# Mutating a minibinder against a DjlA domain protein

The target is a co-chaperone DjlA N-terminal domain-containing protein from Hyphomicrobiales, possibly a single domain of it.

Target sequence: MFGILKKMGGAAAKEMKAEYSQNKDFLEAVCAASALVAAADGDIEESERRKVVSIITNHAQLSKLYDANAIEQTAEAMFKRAKDASGRNQLARELDDIKGRADGAQMAEDAYLIALDVAYADGELEPQEEEVLKKIAARLGIDTSKFDF

Starting minibinder, 85 residues: GRRNYSPEERDERAARAVKAIEDYAKLSMRKLPPEYVAAVLIRHLRLFKEKLGDHPLGRRLKAKLLRAFRRDPRFRPYVAELAAV

The target site combines hydrophobic helical residues (Tyr112, Leu113, Leu116, Tyr120) with acidic ones (Glu109, Asp110, Asp117, Glu124, Glu126, Glu130) and a loop bearing Phe147 and Phe149. The binder lays its first helix across this surface, with further contacts from the following loop and from helices 2 and 3. The structures and binding changes described here are all computed, not measured.

## 1. His44→Phe

His44, in binder helix 2, rests against target Tyr120. Is His44→Phe harmful or helpful?

Prediction: Very harmful, apparently. The candidate cannot be placed reliably on the target, so there are no new contacts to explain the loss. Phenylalanine keeps a ring but lacks histidine's polar nitrogens, which may matter in this version of the binder. The starting design remains the running best.

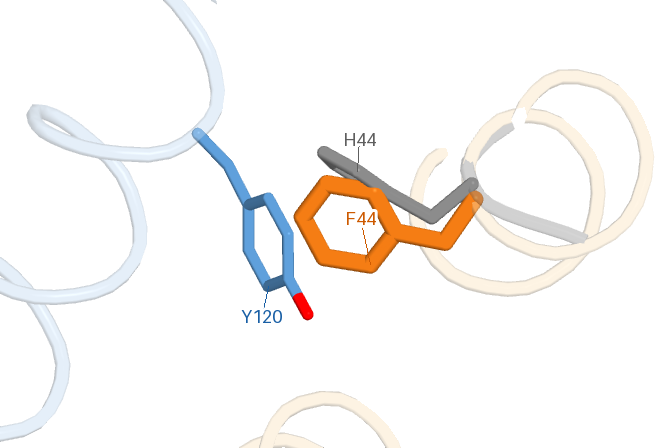
His44→Phe overlaid on the earlier pose, with the old side chain gray, the new one orange and target Tyr120 blue. In every panel, a dashed line is a polar contact in that particular model; the text follows the consensus of the predictions, so the two can differ.

## 2. Lys31→Ser

Lys31, in the loop after binder helix 1, forms salt bridges with target Glu109 and Asp110. After Lys31→Ser, is the binder expected to bind more or less avidly?

Prediction: Apparently neither; binding looks about unchanged. Serine gives up both bridges and only grazes target Lys14 and Leu113. The bridges may be worth little, as is common when water competes for the charges. The mutation is not kept.

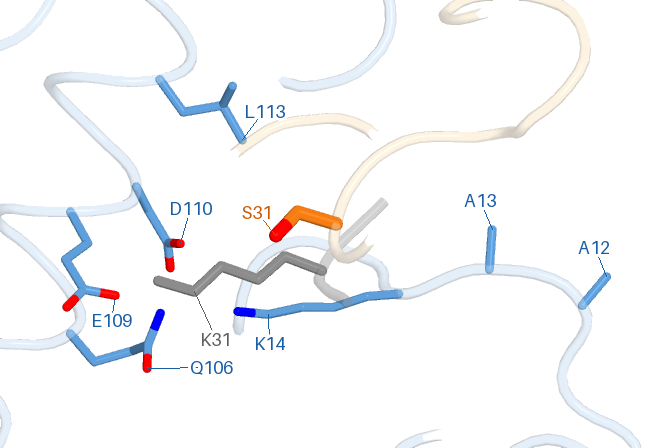
Lys31→Ser with target Lys14, Glu109, Asp110 and Leu113.

## 3. His44→Trp

The binder histidine lying against target Tyr120 now becomes tryptophan. Judge the His44→Trp candidate: does modelled binding drop?

Prediction: Yes, it drops steeply. No dependable bound arrangement emerges. The double ring may be too large for the space beside Tyr120, although the smaller phenylalanine also fails in this design, so lost polarity could contribute. His44 stays.

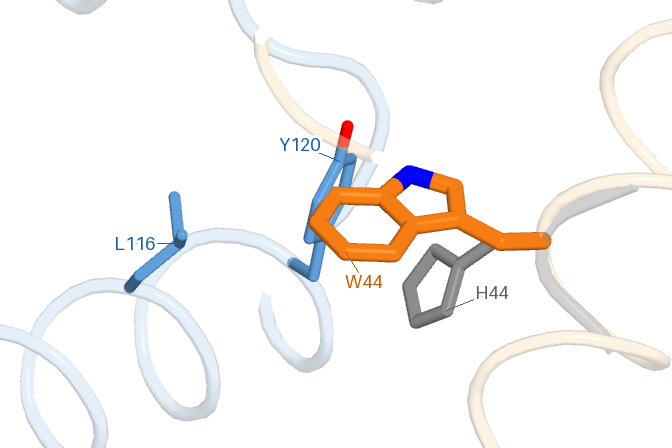
His44→Trp overlaid on the earlier pose, beside target Leu116 and Tyr120.

## 4. Lys31→Glu

This mutation reverses the charge of the binder lysine paired with target Glu109 and Asp110. True or false: with Lys31→Glu, the binder is predicted to bind less well than the running best.

Prediction: False; it binds about as well. The glutamate leans on target Leu113 and sits near the like charge of Asp110. Together with the serine result, this suggests that charge at position 31 matters little. The running best is unchanged.

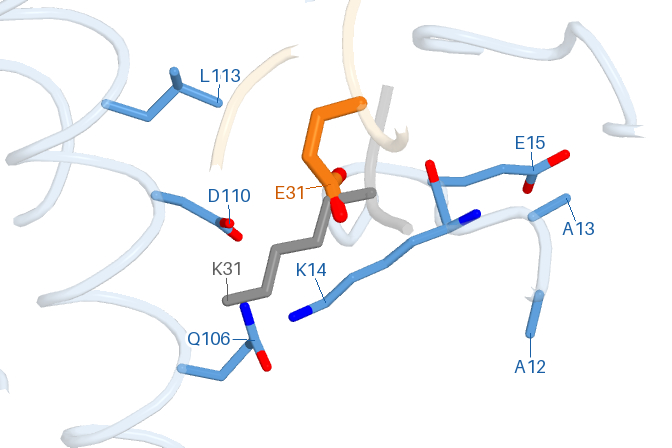
Lys31→Glu near target Lys14, Asp110 and Leu113.

## 5. Leu27→Trp

Leu27, in binder helix 1, nestles among target Tyr112, Leu113 and Thr144. What's the effect of Leu27→Trp on computed binding?

Prediction: Negative, and strongly so. The binder's position on the target becomes uncertain. Leucine probably fills a snug hydrophobic space that cannot take a rigid indole ring, and it is retained.

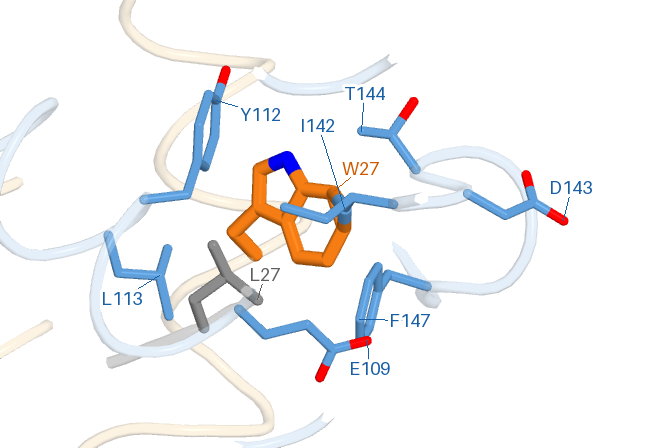
Leu27→Trp among target Tyr112, Leu113, Ile142, Thr144 and Phe147.

## 6. Ala20→Leu

Ala20, in binder helix 1, touches target Tyr120. Is Ala20→Leu harmful or helpful?

Prediction: Very helpful, apparently. Leucine reaches target Glu130 and Leu133. Elsewhere, binder Arg13 gains a salt bridge to Glu130, and binder Asp23 settles against target Tyr112. The likely explanation is that a longer nonpolar side chain, still well suited to a helix, fills space that alanine leaves empty. This candidate becomes the running best.

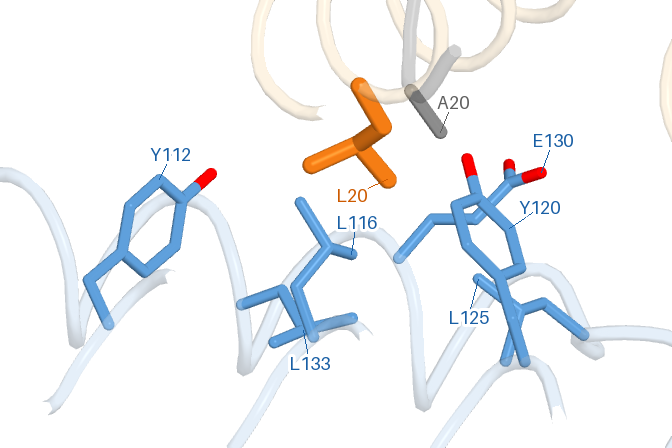
Ala20→Leu with target Leu116, Tyr120, Leu125, Glu130 and Leu133.

## 7. His44→Phe

With Leu20 in place, binder His44 lies against target Tyr120 and hydrogen-bonds to its backbone. After His44→Phe in this setting, is the binder expected to bind more or less avidly?

Prediction: Apparently neither; binding looks much the same. The binder shifts, and phenylalanine meets target Asp117 and Tyr120. Binder Tyr5 and Arg13 engage target Glu124, while binder Leu20 leaves target Leu133.

Only Leu20 distinguishes this candidate from the first, so its extra grip plausibly lets the interface absorb a previously costly mutation. With no gain, the running best keeps His44.

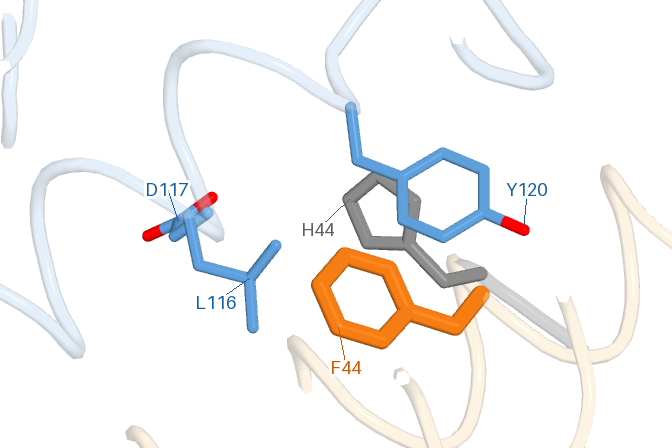
His44→Phe beside target Leu116, Asp117 and Tyr120, with the old binder overlaid on the new pose.

## 8. Arg13→Tyr

Arg13, early in binder helix 1, touches target Pro127 and forms a salt bridge with Glu130. Judge the Arg13→Tyr candidate: does modelled binding drop?

Prediction: No, it holds roughly steady. Tyrosine cannot form the bridge but lies against the same target residues. In this pose, a broad ring seems able to compensate for the missing charge. The mutation is not carried forward.

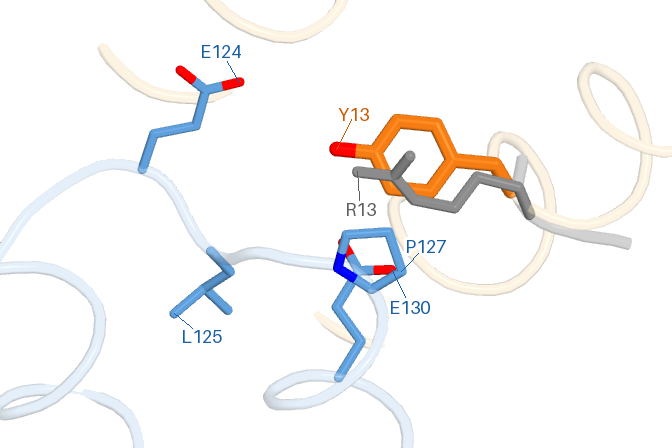
Arg13→Tyr with target Glu124, Leu125, Pro127 and Glu130.

## 9. Tyr24→Asp

Tyr24, in binder helix 1, covers target Leu113, Leu116, Asp117 and Tyr120, and hydrogen-bonds to Asp117. True or false: with Tyr24→Asp, predicted binding falls short of the running best.

Prediction: True, and by a wide margin. No trustworthy complex results. Aspartate probably does double damage, uncovering the hydrophobic patch and bringing a negative charge toward target Asp117. Tyr24 stays.

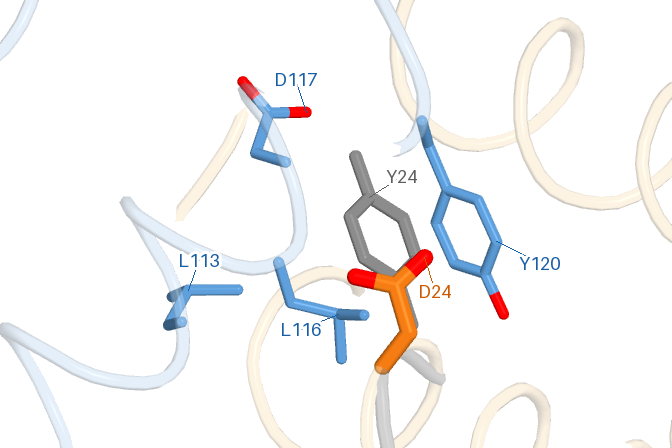
Tyr24→Asp overlaid on the earlier pose, facing target Leu113, Leu116, Asp117 and Tyr120.

## 10. Leu47→Pro

Leu47, in binder helix 2, contacts target Glu124. What's the effect of Leu47→Pro on computed binding?

Prediction: Neutral. Proline keeps that contact, and binder Glu50 comes near the like charge of Glu124. Proline usually strains a helix, and the contacts do not explain why it is tolerated here. The running best keeps leucine.

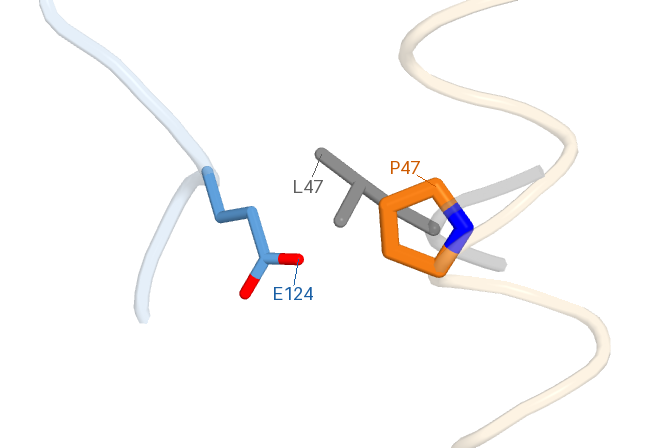
Leu47→Pro next to target Glu124.

## 11. Ala17→Leu

Ala17, in binder helix 1, only brushes target Tyr120 and Glu130. Is Ala17→Leu harmful or helpful?

Prediction: Neither, apparently. Leucine makes fuller contact with Glu130, and binder Arg16 gains a salt bridge to target Glu131, but binder Asp23 loses its hold on target Tyr112. These changes may cancel, and leucine probably earns little against a charged partner alone. Ala17 is retained.

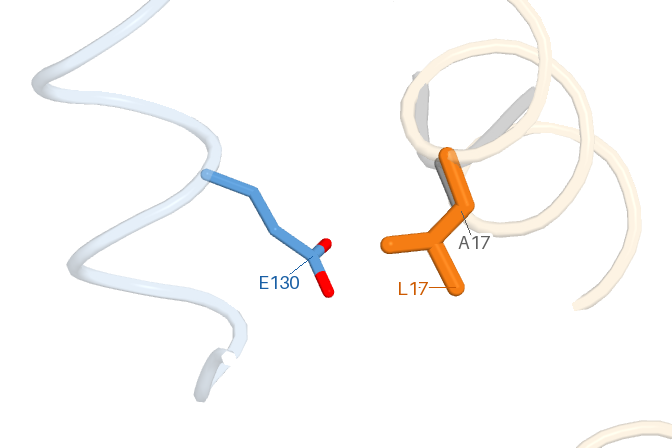
Ala17→Leu next to target Glu130.

## 12. Asp23→Trp

Asp23, in binder helix 1, sits against target Tyr112 and Thr144 and hydrogen-bonds to both. After Asp23→Trp, is the binder expected to bind more or less avidly?

Prediction: Much less avidly, it seems. Tryptophan touches those residues plus target Lys134 and Ala137, but the hydrogen bonds vanish. The binder shifts, parting its Arg13 from target Pro127 and Glu130, and its Leu20 from target Leu133. Bulk appears a poor substitute for a compact polar fit, and Asp23 stays.

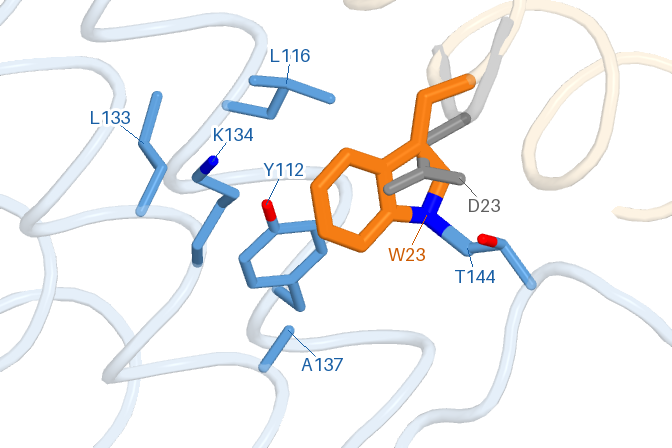
Asp23→Trp with target Tyr112, Lys134, Ala137 and Thr144.

## 13. Lys26→Arg

Lys26, late in binder helix 1, runs along target Thr144, Phe147 and Phe149 and hydrogen-bonds to the Thr144 backbone. Judge the Lys26→Arg candidate: does modelled binding drop?

Prediction: No, it climbs. Arginine leaves Thr144 but stays against the phenylalanines. As the pose shifts, binder Arg13 trades target Pro127 and Glu130 for salt bridges with Glu124 and Glu126, and binder Tyr5 hydrogen-bonds to Glu124.

Arginine's flat, charged tip may suit the aromatic rings, though the gain could also come from those distant contacts. This candidate, carrying Leu20 and Arg26, becomes the running best.

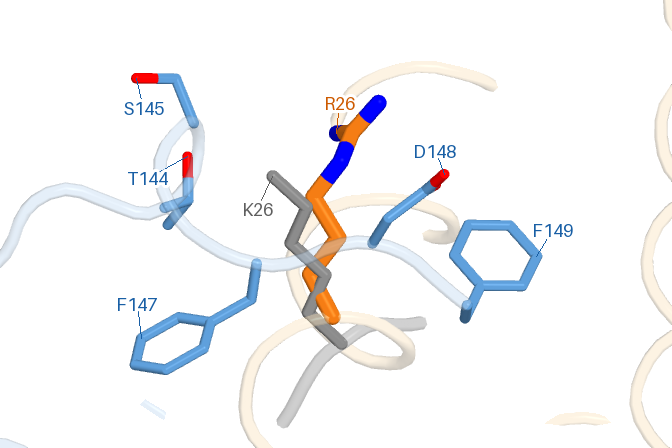
Lys26→Arg with target Thr144, Phe147, Asp148 and Phe149.

## 14. Leu32→Gly

Leu32, in the loop between binder helices 1 and 2, presses against target Leu113. True or false: with Leu32→Gly, the binder is no longer predicted to bind as well as the running best.

Prediction: True, it binds far less well. Glycine makes a backbone-to-backbone hydrogen bond with target Ala11, but the Leu113 contact is gone. The binder moves, and despite some new contacts, its Tyr5 and Arg13 lose their links to the target's Glu124–Glu126 loop. Lost hydrophobic contact is a likely cause, perhaps with added flexibility. Leu32 stays.

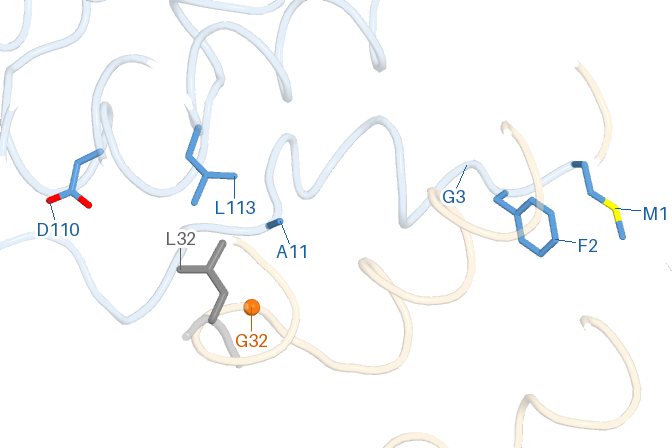
Leu32→Gly with target Ala11, Asp110 and Leu113.

## 15. Arg13→Gly

Binder Arg13 now forms salt bridges with target Glu124 and Glu126. What's the effect of Arg13→Gly on computed binding?

Prediction: Negative, markedly. Glycine makes no lasting contact, and binder Leu47 loses touch with target Ala121 and Gly123. Since tyrosine is tolerated in the earlier pose, the cause may be the loss of a large side chain or a less stable helix, rather than charge alone. Arg13 is retained.

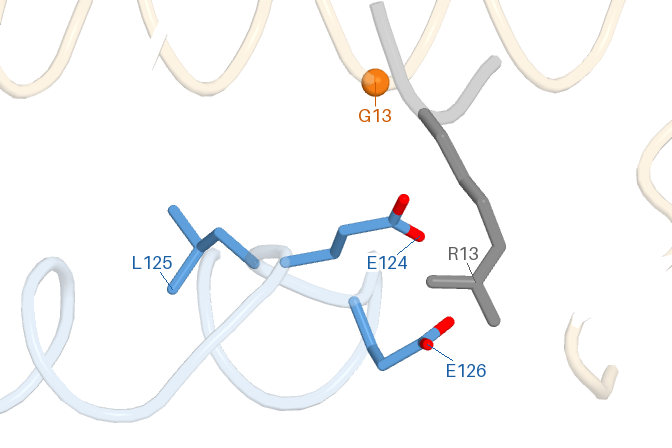
Arg13→Gly beside target Glu124, Leu125 and Glu126.

## 16. Pro33→Thr

Pro33, in the loop leading to binder helix 2, has no persistent contact with the target. Is Pro33→Thr harmful or helpful?

Prediction: Very harmful, apparently. Threonine hydrogen-bonds to the backbone of target Ala11, and the pose changes. Binder Arg13 swaps target Glu124 and Glu126 for Pro127 and Glu130, while binder Tyr5 releases Glu124. Proline may support the interface indirectly by holding the loop in shape, and it stays.

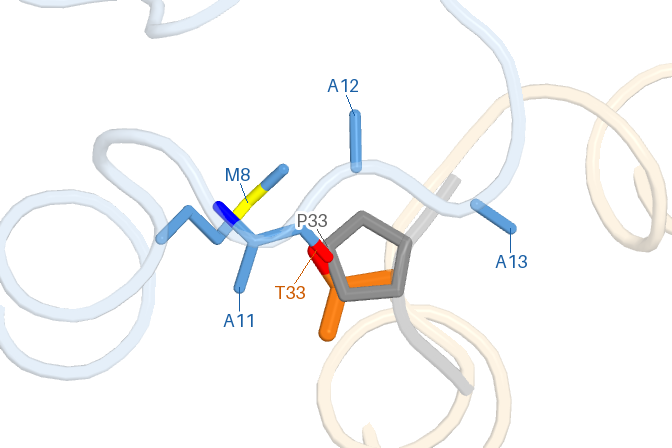
Pro33→Thr near target Met8, Ala11, Ala12 and Ala13, with the old binder overlaid on the new pose.

## 17. Leu32→Gln

Binder Leu32, the loop residue against target Leu113, now becomes a polar residue of similar size. After Leu32→Gln, is the binder expected to bind more or less avidly?

Prediction: Far less avidly, it seems. Glutamine still touches Leu113 and adds a hydrogen bond to target Asp110, while binder Leu47 loses target Ala121. With both glycine and glutamine faring badly, the position appears to need hydrophobic character. The mutation is dropped.

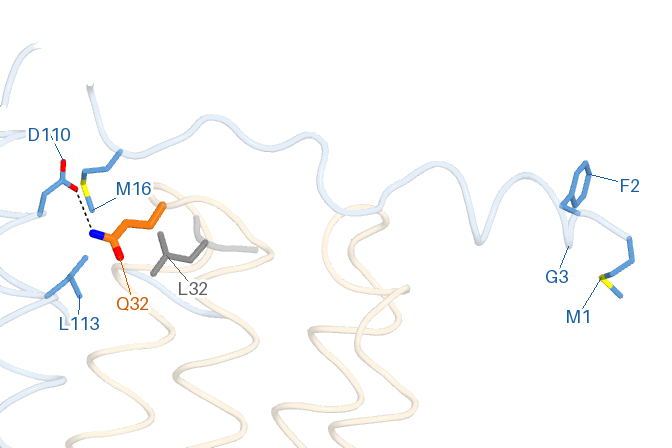
Leu32→Gln with target Met16, Asp110 and Leu113.

## The resulting design

The best design overall carries Ala20→Leu + Lys26→Arg. It is predicted to bind far better than the starting design, and its interface is modelled with confidence.

Final sequence: GRRNYSPEERDERAARAVKLIEDYARLSMRKLPPEYVAAVLIRHLRLFKEKLGDHPLGRRLKAKLLRAFRRDPRFRPYVAELAAV

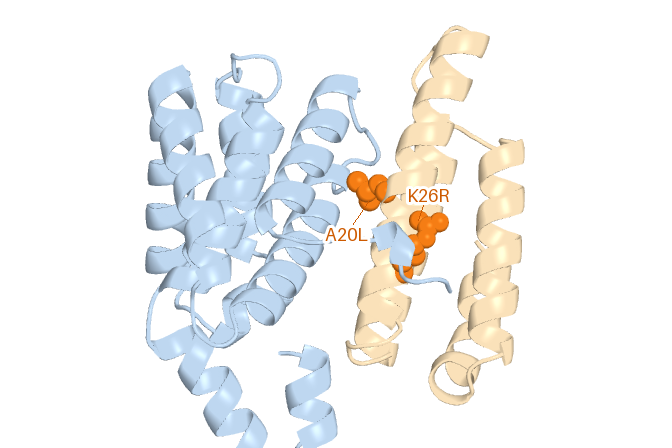
The whole final complex, with the target pale blue, the binder pale orange and the side chains from Ala20→Leu + Lys26→Arg as orange spheres.

## What this target wants from a binder

The predictions favor a helix with a well-fitted hydrophobic face. In the final complex, binder Leu20 meets target Leu116, Tyr120 and Leu125; binder Tyr24 covers target Leu113 and Leu116; and binder Leu27 sits among target Tyr112, Leu113, Ile142, Thr144 and Phe147. In the binder's next loop, they favor nonpolar Leu32 followed by rigid Pro33.

Around this core, they favor small, hydrogen-bonding Asp23 opposite target Thr144, and arginine over lysine at binder position 26, against target Phe147 and Phe149. Binder position 13 appears to need a substantial side chain near the target's acidic loop. Histidine is the safest tested residue at binder position 44, where phenylalanine is tolerated only once Leu20 is present.

In the binder, the predictions disfavor tryptophan at 23, 27 or 44, aspartate at 24, glycine at 13 or 32, glutamine at 32 and threonine at 33. They are largely indifferent to the mutations tried at 17, 31 and 47. Although the site is acidic, the largest predicted gain comes from a better hydrophobic fit.